# A minibinder against a Pseudomonadota acetyltransferase

Target acetyltransferase (possibly one domain of the protein): MTDPVITYTETGGKGRYLARVDGIDAEAELTLSKMSDRAIIVDHTGVPDALRGQGIGAALARRVIEDARAAGQRIVPLCPFFKAYAHRHREELADVIQW

Starting minibinder, 94 residues: GVSKKDIEEAVERAAELLKDELKNRLAQKFYDEVKDLAREAKSADSFLRKMGKTAREHKRKYGAYYEAQGLPHLKNFPLKFYYTVKHFIEEAAQ

Backbone model:
Amino acid sequence: MTDPVITYTETGGKGRYLARVDGIDAEAELTLSKMSDRAIIVDHTGVPDALRGQGIGAALARRVIEDARAAGQRIVPLCPFFKAYAHRHREELADVIQW
Amino acid sequence: GVSKKDIEEAVERAAELLKDELKNRLAQKFYDEVKDLAREAKSADSFLRKMGKTAREHKRKYGAYYEAQGLPHLKNFPLKFYYTVKHFIEEAAQ
């Protein structure tokens, strides 16, 4: 299976992760807002039908969690997909998720 | 403790952070309602409880309208605003 290529851009205190899979003309996204240097809110995750069933949403979730840990940030899980992901993994994410 | 001034400042900080969203009239209406709640607040806990309830009611009432207007990114705005204000109030309590 081809691993997704994930990129991140930040503008004006808002962040956007994009995920693509080679050979598929579609992009998945995860967006956030930085409440402060220590806290972000994940407010949207969108995976187009063309990318479904390849674990792209989970890959986006893992990347934002990894980056938040590295930056010493807590995450408020607002978007439904990310909230469900965080809930399923709550034991291992207790250090980074702000409920 | 957290004073009424702290609550009002948290609301204004959140509004500045989310100023692009507040260009929308329904988002502005929610913000106006939150300002009224802050002005009448007797405690941070009471304020946050009322604000949270108002945010959920607003999302429930207007969520489909945002989607129909081509603005699905705003359907979670009331909860986003609530959590942002809560974050700033919690900072003030430290």

The site lay across the target's strands and adjoining loops. It combined nonpolar target residues (M35, A39, V76, L78) with polar and charged ones (K14, S33, S36, D43). The starting binder faced it mainly with helix 4, through N76, L79, K80, Y83, T84 and H87, while its helix 1 contributed E21.

Nothing here was measured in an experiment: all structures and binding outcomes are computed predictions.

## Helices 4 and 1 at the target's strands

The H87M variant looked, in prediction, like a worse binder than the running best, then the starting design. On binder helix 4, H87 had rested against target M35 and A39 and hydrogen-bonded to target S36. The variant could not be placed reliably, so the methionine's contacts were unknown, and H87 stayed.

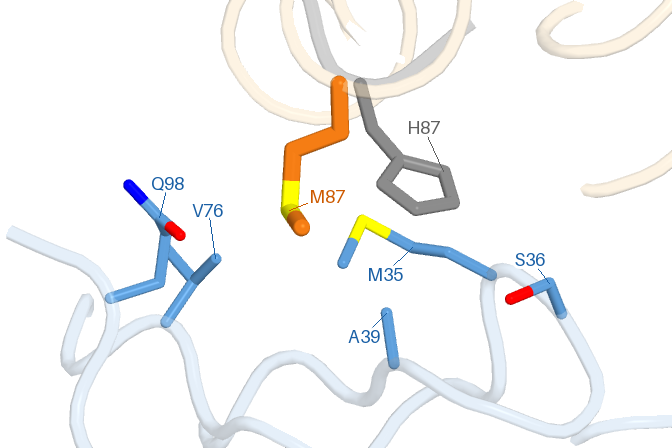
H87M, with the old side chain in gray, the new one in orange, and target M35, S36, A39, V76 and Q98 in blue. Here and below, any dashes link polar atoms that lie close in one sampled model; the discussion ignores those that don't recur across predictions.

When it came to L17E, predicted binding got worse. L17, on binder helix 1, had only grazed target K34 and M35, yet the glutamate left no dependable model of the complex. A negative charge may have been unwelcome there, and the mutation was dropped.

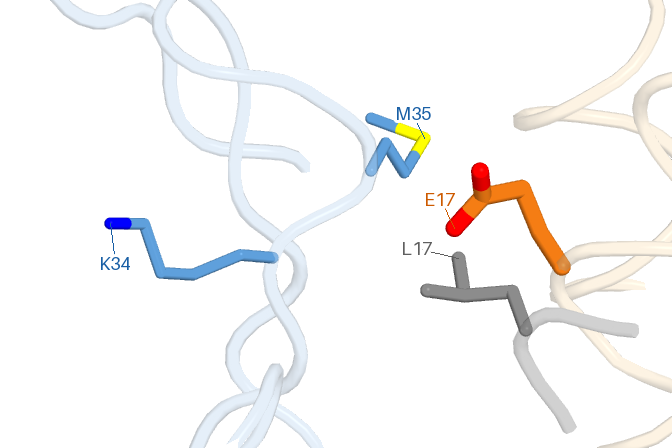
L17E beside target K34 and M35.

The K80E variant was set against the running best, and its computed binding was far inferior. K80, on binder helix 4, had formed a salt bridge with target D43, hydrogen-bonded to target S33 and touched target L78, despite the nearby positive charge of target K14. The variant's placement was uncertain, but reversing the charge probably turned attraction to D43 into repulsion. Lysine was retained.

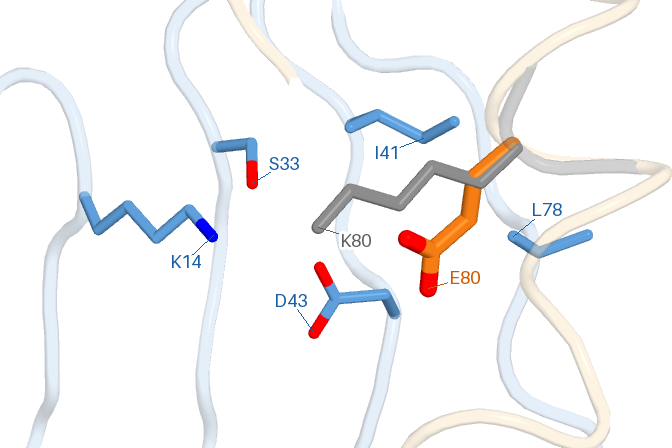
K80E laid onto the earlier design's pose, with target K14, S33, I41, D43 and L78.

## The binding face and the helices behind it

The A64P variant looked like neither a better nor a worse binder in the model. Neither residue kept up any contact with the target from this position on binder helix 3. Proline often disrupts helices, but no cost showed here, and the mutation was not carried forward.

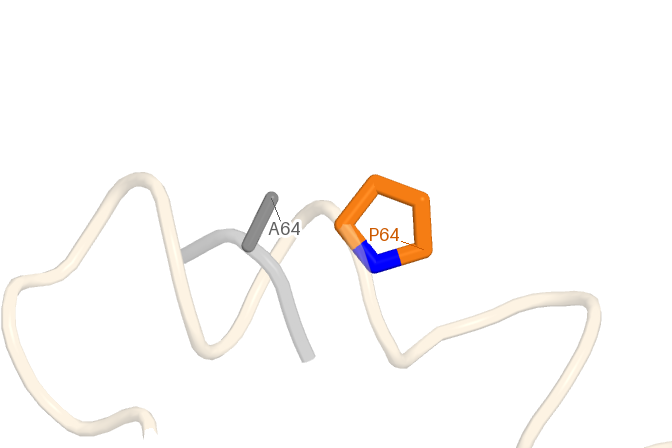
A64P, with no target residue close enough to draw.

With K80Y, predicted binding got much worse. Tyrosine could still offer packing and a hydrogen bond, but no positive charge to pair with target D43. No trustworthy complex emerged, which was consistent with a need for that salt bridge, and the binder kept K80.

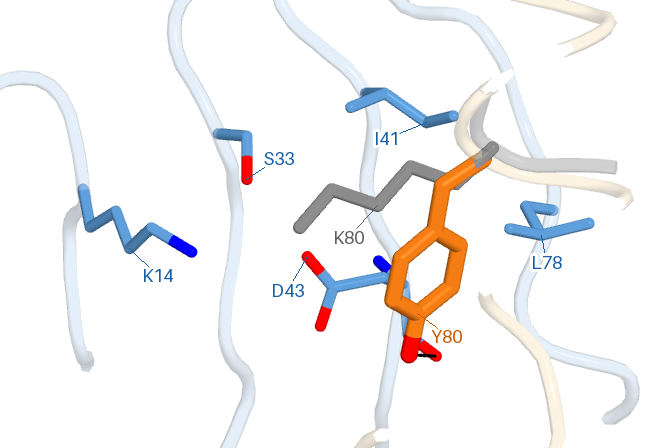
K80Y among target K14, S33, I41, D43 and L78.

Set against the running best, L17Q was indistinguishable in computed binding. Where leucine had made only glancing contact, glutamine hydrogen-bonded to the backbone of target K34 and lay against target M35. Binder K80, however, lost its contact with target L78. The gains and the loss may have cancelled, and L17 remained.

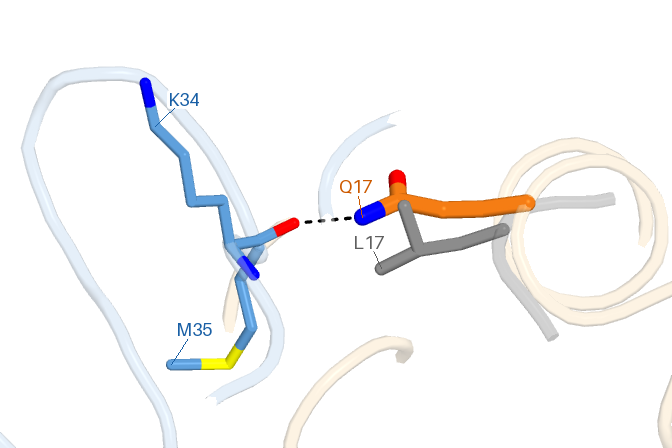
L17Q beside target K34 and M35.

The K35R variant looked no better and no worse in predicted binding. This position on binder helix 2 had no lasting contact with the target before or after, and the mutation preserved its charge. It was set aside.

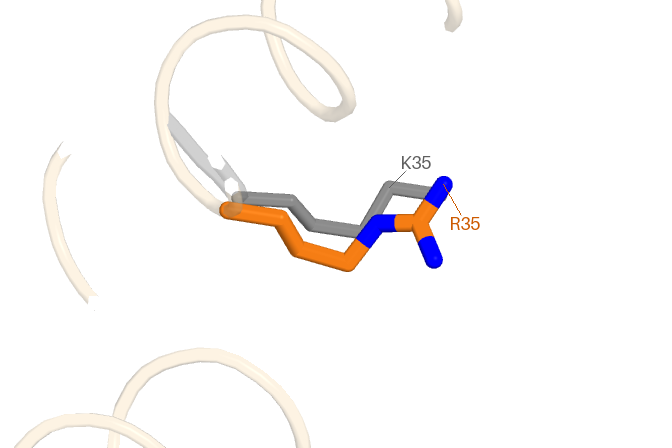
Binder mutation K35R, with no target residue within drawing range.

## Around target M35

When it came to F88R, modelled binding got better. On binder helix 4, phenylalanine had merely brushed target M35, whereas arginine hydrogen-bonded to that residue's backbone. A long hydrogen-bond donor apparently served better than an underused ring. Elsewhere, binder L17 gained contact with target G13, and binder K80 lost its hydrogen bond to target S33. This variant became the running best.

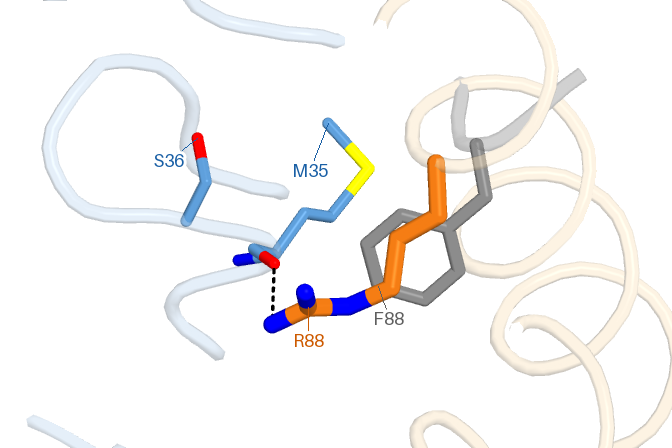
F88R near target M35 and S36.

H87M was set against this new running best, and its predicted binding was inferior. Histidine had contacted target M35, S36 and A39, with a hydrogen bond to S36. Methionine kept only A39 of these and reached target V76 and Q98. Binder K80 regained its bond to target S33, while binder L17 left target G13. Moving away from M35 may have been the cost, and the mutation was dropped.

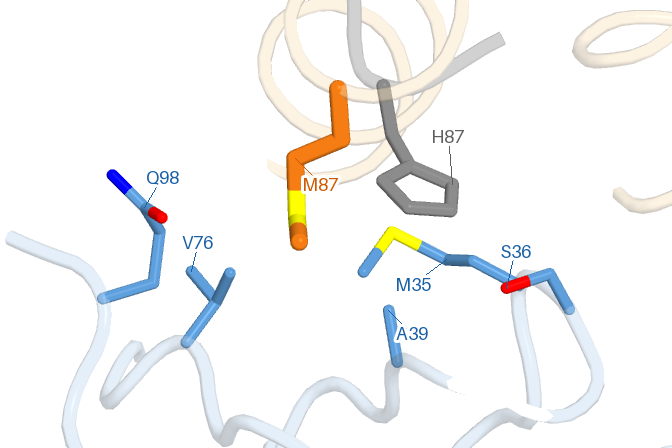
H87M with target M35, S36, A39, V76 and Q98.

The L17D variant was predicted to be a far worse binder than the running best. Leucine had been lying against G13 in a target loop, and with aspartate the binder found no reliable placement. As with glutamate, the charge was a plausible cause, perhaps compounded by aspartate's poor fit in helices. L17 stayed.

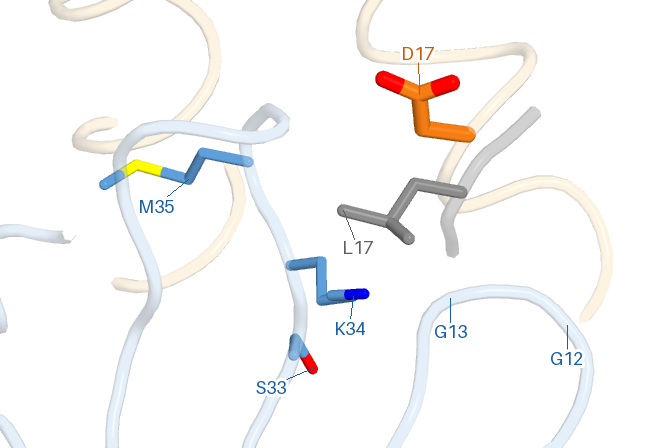
L17D near target G12, G13, S33, K34 and M35.

With H87V, computed binding improved. Valine gave up the hydrogen bond to target S36 but stayed against target M35 and A39. Binder Y83 also gained contact with target I41, and binder E91 with target R38. The histidine's hydrogen bond was thus dispensable, and a compact nonpolar side chain seemed to seat the helix better than the longer methionine had. H87V joined F88R in the running best.

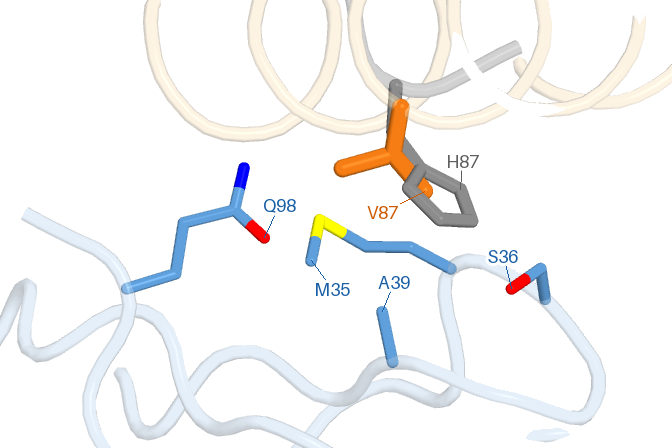
H87V with target M35, S36, A39 and Q98.

## Around target I41, D43 and K14

The Y83R variant was set against the running best, and its predicted binding was far superior. On binder helix 4, arginine preserved the tyrosine's packing against target I41 and V76 and added a hydrogen bond to the backbone of target W99. Its aliphatic stem probably stood in for the ring while its charged tip reached the end of the target chain. Y83R was carried forward.

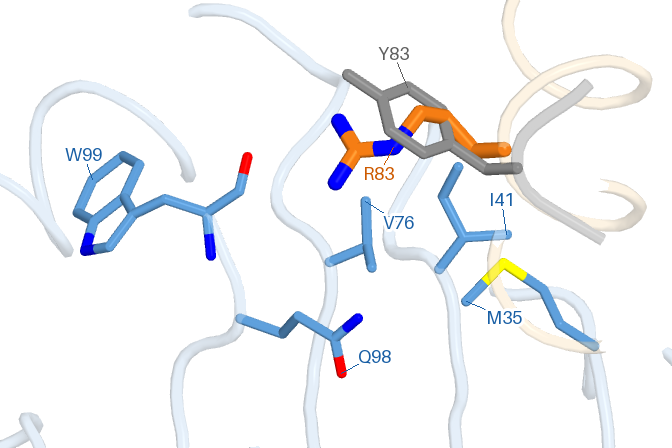
Y83R among target M35, I41, V76, Q98 and W99.

The K80N variant looked like a much worse binder in the model. Lysine had by now been lying along target I41 and D43, still salt-bridged to the latter. Asparagine, short and neutral, gave no convincing complex. Like glutamate and tyrosine, it lacked the positive charge that this position seemed to need, and K80 was kept.

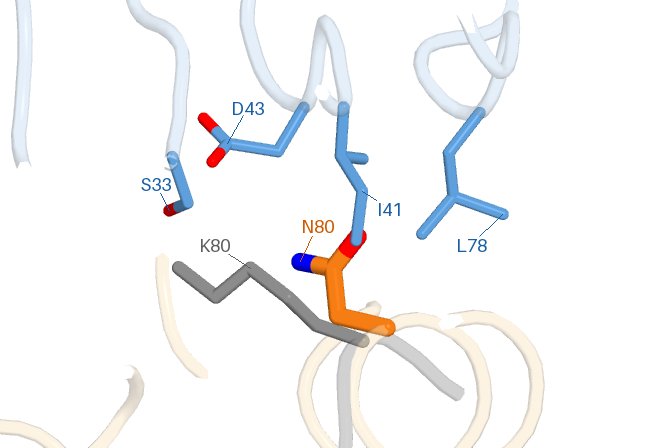
K80N with target S33, I41, D43 and L78.

When it came to E21G, predicted binding got far worse. E21, on binder helix 1, had formed a salt bridge with target K14, and the variant could not be positioned with confidence. Glycine removed the charge and may also have loosened the helix, effects that this variant could not separate. E21 remained.

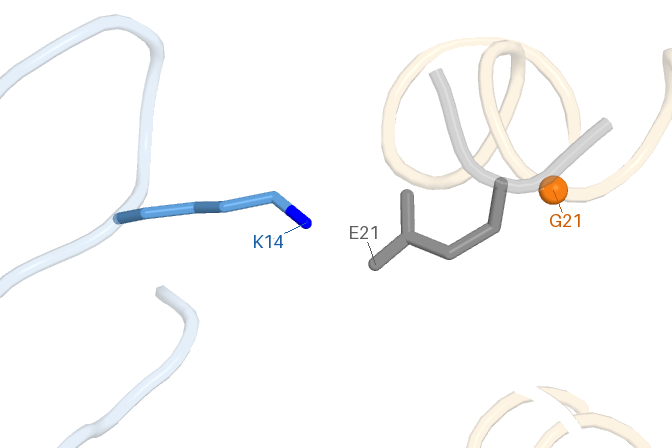
E21G opposite target K14.

## The edges of the site

Compared with the running best, N76Y was indistinguishable in modelled binding. On binder helix 4, tyrosine kept the asparagine's contact with target L78 and added one with target P80. The extra contact brought no evident benefit, and the mutation was not adopted.

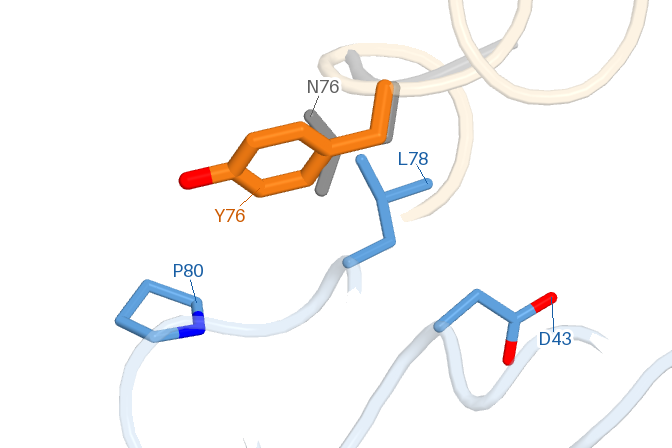
N76Y near target D43, L78 and P80.

The L17I variant looked, in prediction, like a far worse binder. Leucine had touched target G13 and S33, whereas isoleucine lay against target M35. Binder K80 gained a hydrogen bond to target S33, and binder N76 lost contact with target L78. Branching nearer the backbone may have shifted the fit, though the contacts did not explain so large a loss. L17 was retained.

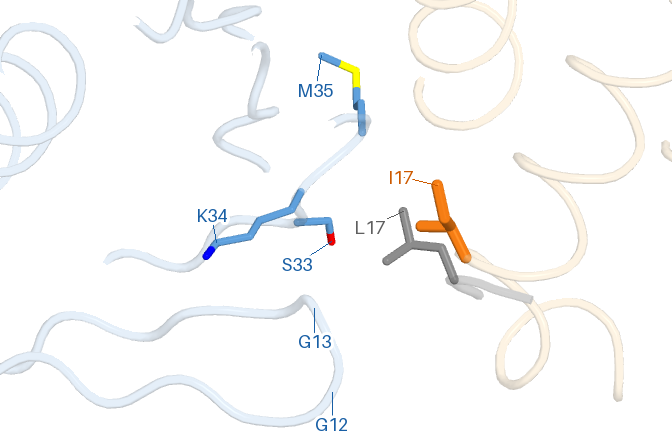
L17I near target G12, G13, S33, K34 and M35.

With L18Y, computed binding got better. On binder helix 1, leucine had scarcely reached target K14, while tyrosine rested against both K14 and target S33. Binder K80 also regained contact with target L78 and no longer sat close to the like charge of K14. Fuller packing and reduced repulsion may both have helped, and L18Y was carried forward.

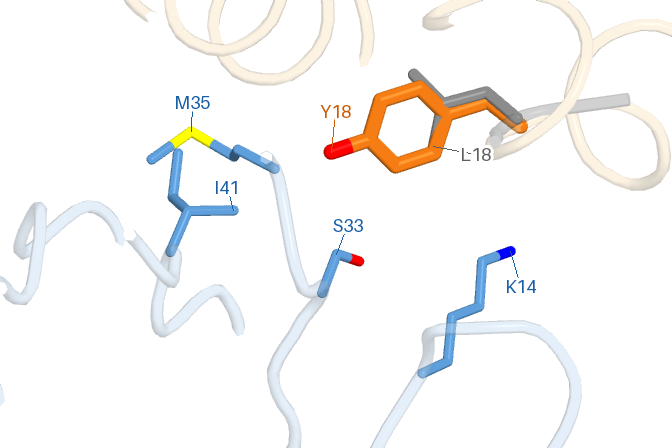
L18Y with target K14, S33, M35 and I41.

The E91L variant was set against the running best, and its predicted binding was inferior. E91, late in binder helix 4, had hydrogen-bonded to target S36 and lain against target R38, whereas leucine only skimmed S36. This polar edge apparently preferred a hydrogen-bond acceptor, and E91 stayed.

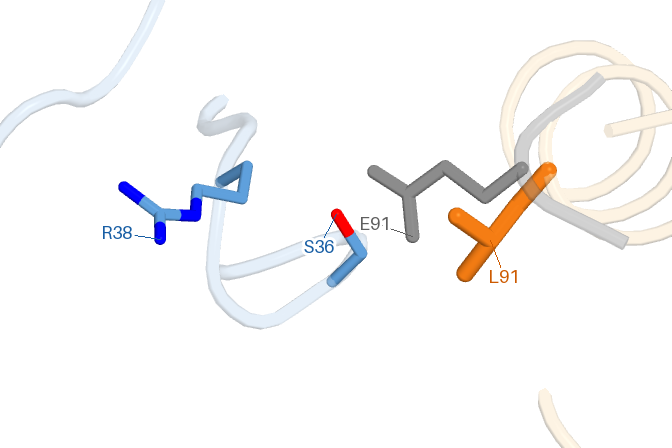
E91L beside target S36 and R38.

## The whole interface

The best design overall carried L18Y, Y83R, H87V and F88R. It was predicted to bind far better than the start, with a confidently modelled interface.

Final sequence: GVSKKDIEEAVERAAELYKDELKNRLAQKFYDEVKDLAREAKSADSFLRKMGKTAREHKRKYGAYYEAQGLPHLKNFPLKFYRTVKVRIEEAAQ

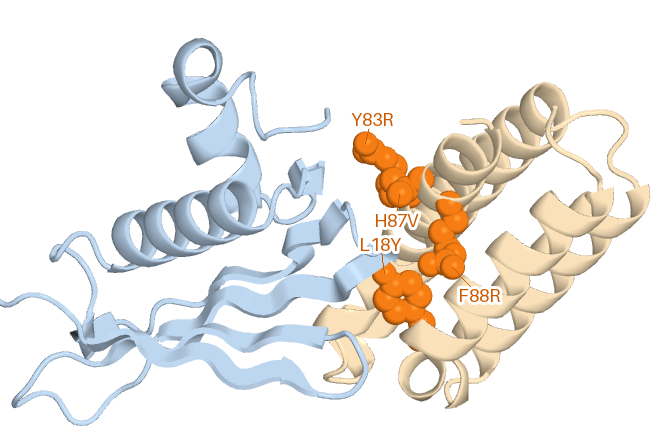
The final complex, with the target in pale blue, the binder in pale orange and the side chains that differ from the start as orange spheres.

The predictions favored a binder that paired with two target charges, through binder K80 at target D43 and binder E21 at target K14. Along helix 4, they favored arginines at binder positions 83 and 88, long enough to hydrogen-bond to the target backbone at W99 and M35. They also favored a compact valine at binder position 87 against target M35, and a polar glutamate at 91 by target S36 and R38. Binder N76, L79 and T84 supplied further packing, though only N76 was varied. On binder helix 1, tyrosine suited position 18 and leucine position 17, where glutamine had been tolerated in the starting design.

The predictions argued against removing either salt bridge, and against giving the binder an acid or isoleucine at 17, methionine at 87 or leucine at 91. The mutations tried away from the interface offered no predicted gain.